User: The target is a response regulator from an unclassified Virgibacillus.

Target sequence: MQKKILVVDDQAGIRLLLTDLFTSKGYHVTTATTGKEALDIINTNPFHLIIVDYRLPIFNGTEILDQLHQNEREIPAFLMSGFEESIREEAAQYSQVKAVLTKPFDVEEMVELVKSVIG

Starting binder: QRRISARAFAALYQNYYERVKSGKVPPSPDFGDLSPDEYVRLLADEKNSPELPEEVRAEIRRFLAAQ

Here is the predicted structure of the unmutated complex.
């Protein structure tokens, strides 16, 4: 069974990096640039993991998690933050969040975390 | 028109992470917006590339020559 990852980030370089990385590892990767696009995609497609930037246009990444909770959809999530952002205290309020990663992140650590959560 | 392999892309980002972590370069919030050409040129110059595997460096060199 191929595991499916949704990557939500408005930065094209990050979407390309993560798509190339995880496709090469055998995962199916879908990308979104906004919270609305992400929610539309989730409404019609199952995913095993969501990797979401905390700062998105209009939405914080946690607002996606709030919507998923309201709809009784629990999907494991990683939150990405900017170098100068401290989001760990807020992220701790979401049981769906399995990791917080600061950009730039350790690529090998990202791969290991994904494997530990979804195989 | 061609872009670098997934392996080279990941190696460039890993190298950037290592240099930020060690304090050799400051983090750049705009880094994720860079085009593939800009990303390669920024990270593959002589000062930023000594830790990259030789096969990755050779691929980057070929990519730049073809642009």
């Amino acid at each position: 069974m191929q595991k499916k990852i949704l990557v939500v980030d408005d930065q094209a370089g990050i979407r390309l990096l993560l798509t190339d990385l995880f496709t090469s590892k055998g995962y199916h990767v879908t990308t979104a640039t906004t919270g609305k696009e992400a929610l539309d995609i989730i409404n019609t497609n199952p995913f095993h993991l969501i990797i979401v930037d905390y700062r998105l246009p209009i939405f914080n990444g946690t607002e996606i998690l709030d919507q998923l909770h309201q709809n009784e959809r629990e999907i494991p999530a990683f939150l990405m933050s900017g170098f100068e952002e401290s989001i760990r205290e807020e992220a701790a309020q979401y049981s769906q969040v399995k990791a917080v990663l600061t950009k730039p992140f350790d690529v090998e650590e990202m791969v290991e975390l994904v494997k530990s959560v979804i195989g | 028109q061609r872009r670098i392999s997934a392996r080279a892309f990941a190696a460039l980002y890993q190298n950037y992470y290592e240099r930020v972590k060690s304090g050799k370069v400051p983090p750049s919030p705009d880094f994720g917006d860079l085009s593939p050409d800009e990303y390669v040129r920024l990270l593959a110059d002589e000062k930023n590339s000594p830790e990259l595997p030789e096969e990755v460096r050779a691929e980057i060199r070929r990519f730049l020559a073809a642009q």

Model: All structures and effects on binding here are computed predictions, not measurements.

User: Binder F9 rests on target L16 and L17, Y13 on target I14, L17, P104, F105 and V107, and Q14 hydrogen-bonds to target D106 and V107. Does F9I+Y13F+Q14M undermine what the starting parent does well?

Model: Yes, it badly undermines predicted binding. No reliable pose emerges. Lost hydrogen bonds may contribute, but the mutations' effects cannot be separated.

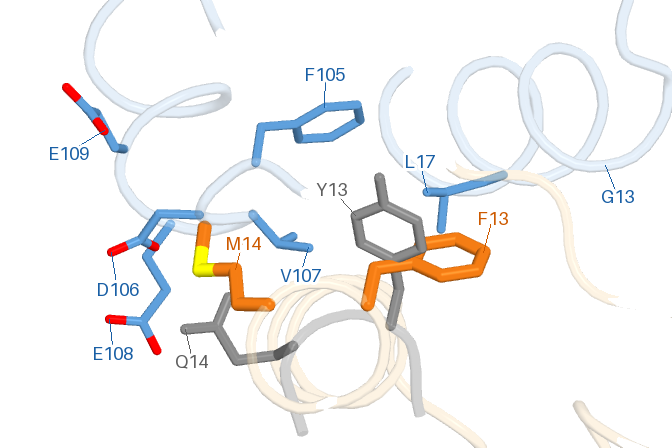
Y13F+Q14M overlaid on the parent's pose, with old side chains gray, new ones orange and target residues, including L17 and D106, blue. Dashes in these pictures mark polar contacts in a single prediction; the description keeps to bonds found in a majority of the models.

User: Binder Y16 lies against target P104. After Y16I, does the binder attach better?

Model: No, it is predicted to attach far less well. Its placement becomes uncertain, suggesting that branched isoleucine cannot replace an aromatic face against proline.

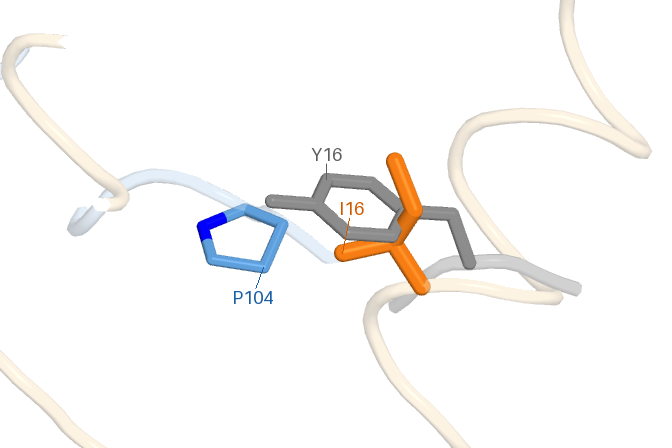
Y16I beside target P104.

User: Binder Y13 and Y16 both touch target P104, while R3 has no stable contact. Does R3K+Y13F+Y16F bind less well than the parent?

Model: Yes, far less well in the prediction. It finds no dependable pose despite keeping the rings, so a tyrosine hydroxyl may matter, though no mutation is isolated.

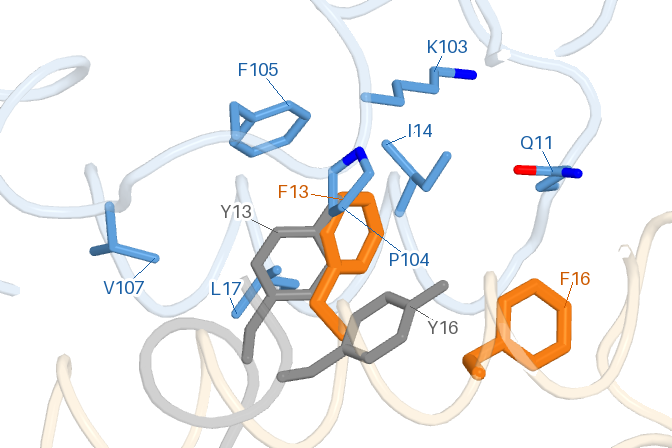
Y13F+Y16F near target I14, P104 and F105.

User: Binder Q14 hydrogen-bonds to target D106 and the V107 backbone. Does Q14S undermine the parent's hold?

Model: Yes, modelled binding weakens. Serine only grazes target V107 and is probably too short to make those bonds.

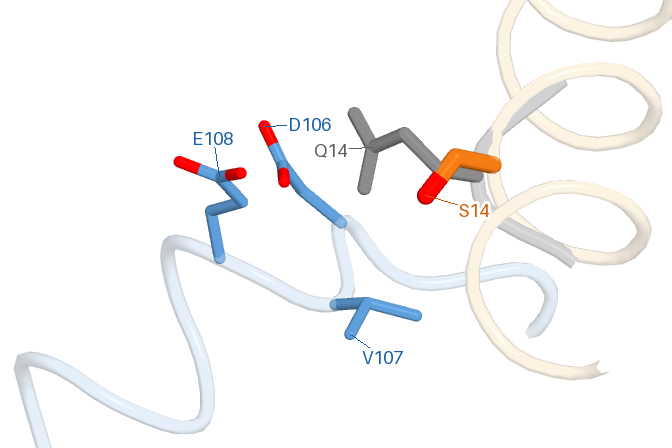
Q14S near target D106, V107 and E108.

User: Binder Y13 and Y16 cover the patch around target P104, while P29 lacks a steady partner. Does Y13L+Y16G+P29A attach better?

Model: No, predicted attachment is much poorer. No clear pose remains. Removing the rings probably costs packing and glycine may loosen the first helix, but individual blame is uncertain.

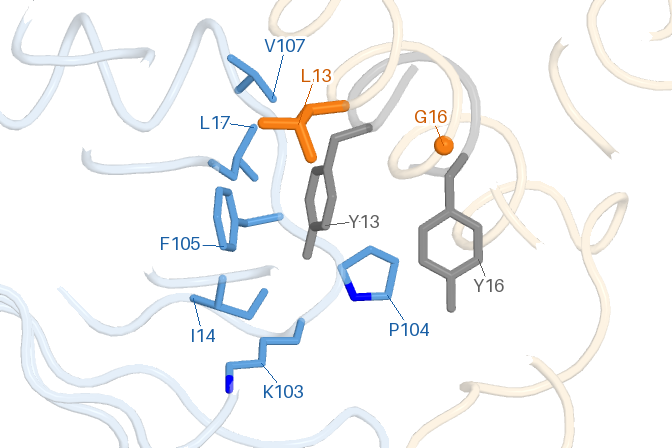
Y13L+Y16G overlaid on the parent's pose, near target I14, L17 and P104.

User: Binder V25, L42 and R62 make no consistent target contact. Does V25A+L42F+R62A bind less well?

Model: No, it is expected to bind about as well. The replacements also stay off the target, which probably explains it. The parent remains the starting design.

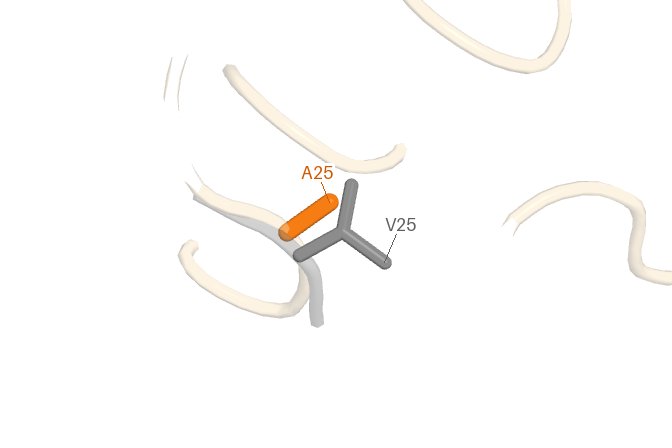
V25A, with no target residue close enough to draw.

User: Binder P29, D33 and A44 also lack steady contacts. Does P29N+D33N+A44G undermine the parent?

Model: No, it improves predicted binding and becomes the parent. Binder N29 hydrogen-bonds through its backbone to target Q11 and touches target F83, while binder N33 meets target Q11. Binder G32 gains a backbone-to-backbone hydrogen bond with target I14. Replacing proline frees a backbone NH and may let the second helix settle closer, though no single mutation can be credited.

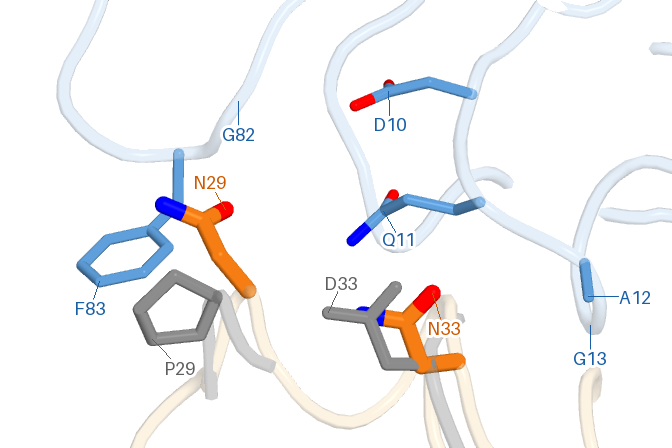
P29N+D33N near target Q11, G13 and F83.

User: Binder G32 bonds backbone to backbone with target G13 and I14. Does G32T make the binder attach better?

Model: No, computed binding falls sharply. Threonine trades those bonds for a backbone bond to target Q11 and contact with target K103. Packing shifts elsewhere, and binder R3 loses the salt bridge to target D20 that it makes in this parent. A side chain here probably prevents the backbones' close approach.

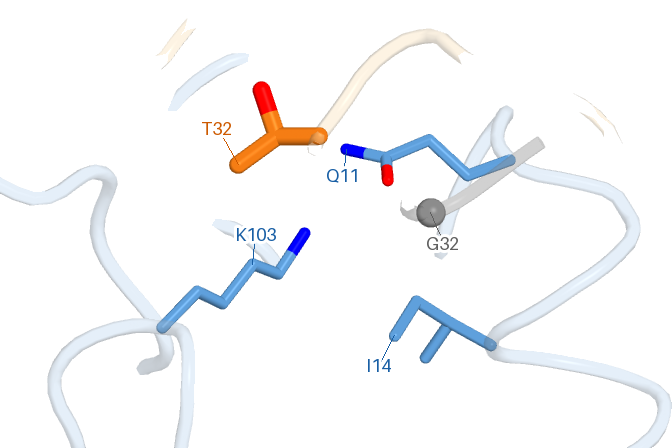
G32T near target Q11, I14 and K103.

User: Binder N29 contacts target Q11 and F83. Does the N29E mutant bind less well?

Model: No, predicted binding is about equal. Glutamate loses target F83 but keeps the backbone bond to target Q11, suggesting that the backbone matters more here. The parent keeps N29.

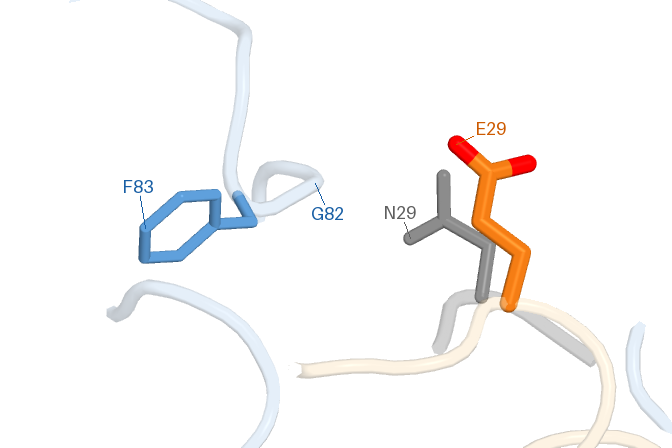
N29E near target G82 and F83.

User: Binder A6 touches target D20, F9 covers target L16 and L17, and Q14 now bonds to target D106, V107 and E108. Does A6W+F9L+Q14L undermine that fit?

Model: Yes, severely, according to the prediction. The mutant cannot be placed reliably. Leucine lacks Q14's hydrogen-bonding amide and tryptophan may crowd the interface, but their shares are unknown.

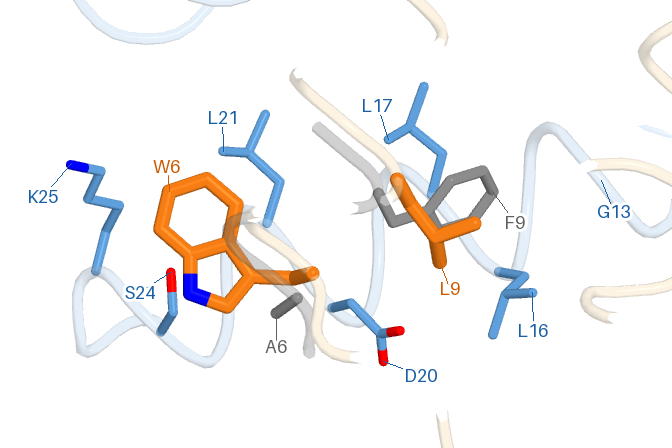
A6W+F9L near target L16, L17 and D20.

User: Binder P36, in the third helix, sits against target L16. Does P36A attach better?

Model: No, it is modelled to attach less well. Alanine hardly reaches target L16, and binder N33 loses contact with target Q11. The proline ring probably supplies both packing and local shape.

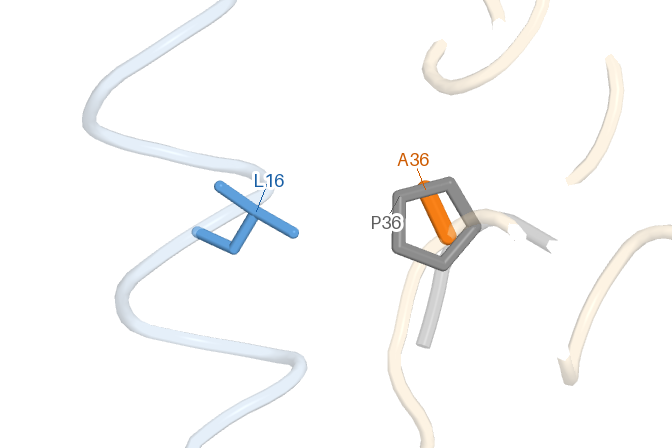
P36A beside target L16.

User: Binder V20 presses on target P104. Does V20I bind less well?

Model: Yes, predicted binding is far weaker. Isoleucine still touches target P104, but contacts rearrange: binder R3, F9 and Y13 lose target D20, L16 and V107, respectively. The extra bulk may lever the first helix out of position.

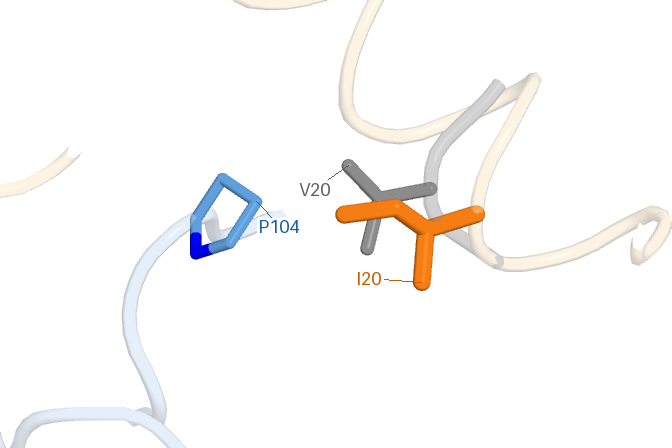
V20I beside target P104.

User: Binder A10 only brushes target L17, L21 and V107. Does A10V undermine the parent's binding?

Model: No, it is predicted to build on it, and A10V is carried forward. Valine nestles against target L21 and V107, although binder Y13 and Q14 lose their packing against the latter. Filling this hydrophobic gap apparently outweighs that loss.

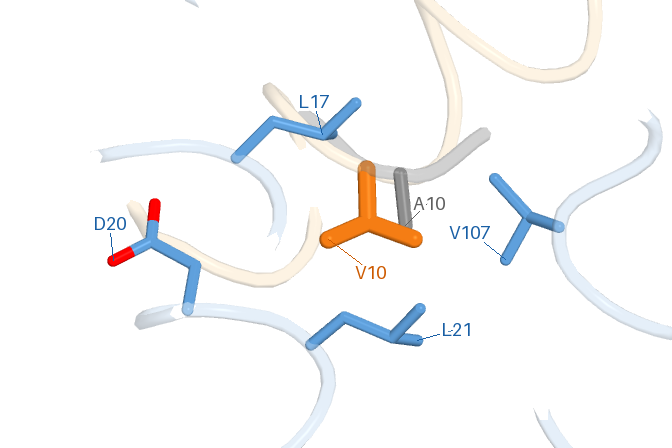
A10V near target L17, L21 and V107.

User: Binder Y39, in the third helix, has no lasting target contact. After Y39F, does the binder attach better?

Model: Yes, predicted attachment improves, making this mutant the parent. Phenylalanine has no steady target partner either, so the contacts do not explain the gain.

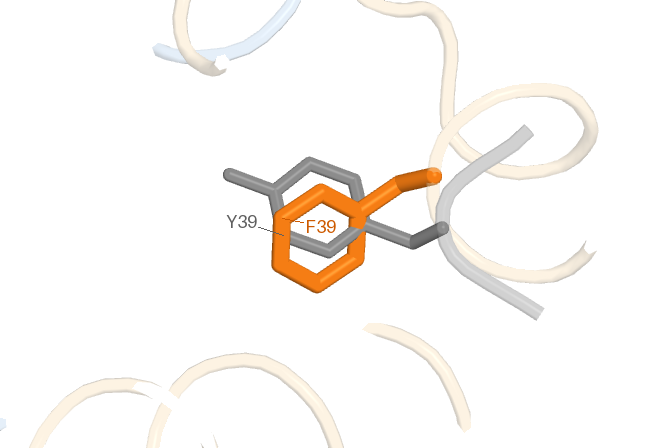
Y39F, with no target residue close enough to draw.

User: Binder G32 still bonds to the backbone of target G13 and I14. Does G32I bind less well?

Model: Yes, it is expected to bind far less well. Isoleucine loses those bonds and meets target K103 and P104 instead. Among other shifts, binder R2 loses its salt bridge to target D20, and binder F9 leaves target L16. As with threonine, there seems to be no room for a branched side chain.

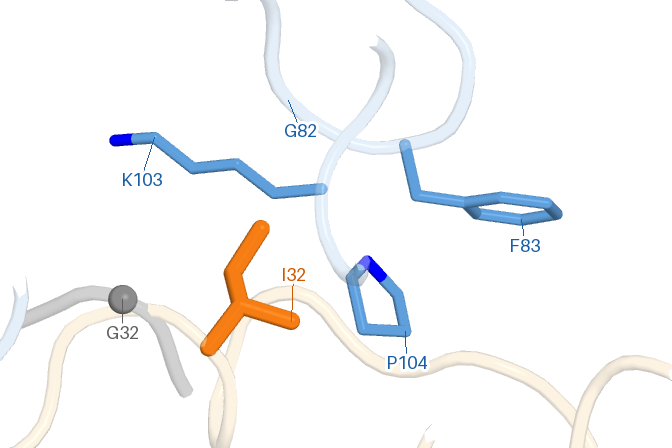
G32I near target F83, K103 and P104, with the parent overlaid on the mutant's pose.

User: Binder N33 now just skims target Q11 and G13. Does N33D undermine the parent?

Model: No, modelled binding keeps pace. Aspartate makes the same faint contacts, suggesting that D33N contributed little to the earlier gain. The parent keeps N33.

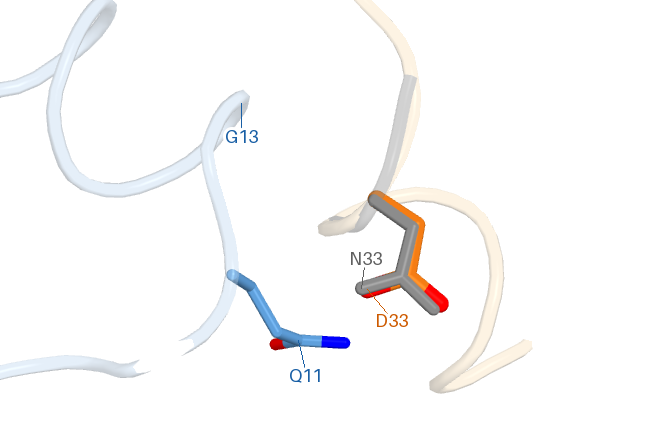
N33D near target Q11 and G13.

User: Which design is best overall, and what does this target want?

Model: The best carries A10V+P29N+D33N+Y39F+A44G. It has a confidently modelled interface and is predicted to bind far better than the start.

Final binder: QRRISARAFVALYQNYYERVKSGKVPPSNDFGNLSPDEFVRLLGDEKNSPELPEEVRAEIRRFLAAQ

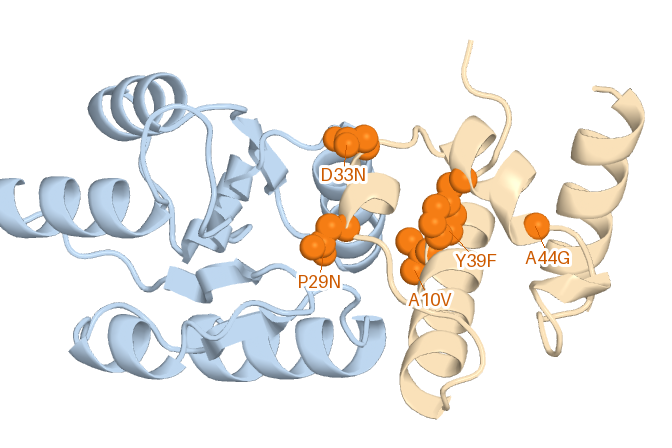
The final complex, with the target pale blue, the binder pale orange and side chains that differ from the start as orange spheres.

The predictions favor a first helix that covers the target's hydrophobic patch of L16, L17, L21, P104, F105 and V107. The binder does this with aromatic F9, Y13, Y16 and Y17 and compact valines at 10 and 20, though Y16 is the only one of those rings changed alone. At the edges, binder Q14 offers a long polar side chain to target D106 and the V107 backbone, and binder R2 pairs with target D20.

Beyond that helix, they favor glycine at binder position 32 against target G13 and I14, a backbone at 29 that can bond to target Q11, and proline at 36 against target L16. Phenylalanine is preferred at binder position 39, for unclear reasons.

They argue against branched side chains at binder position 32, extra bulk at 20, shortening Q14, and removing the rings of Y16 or P36.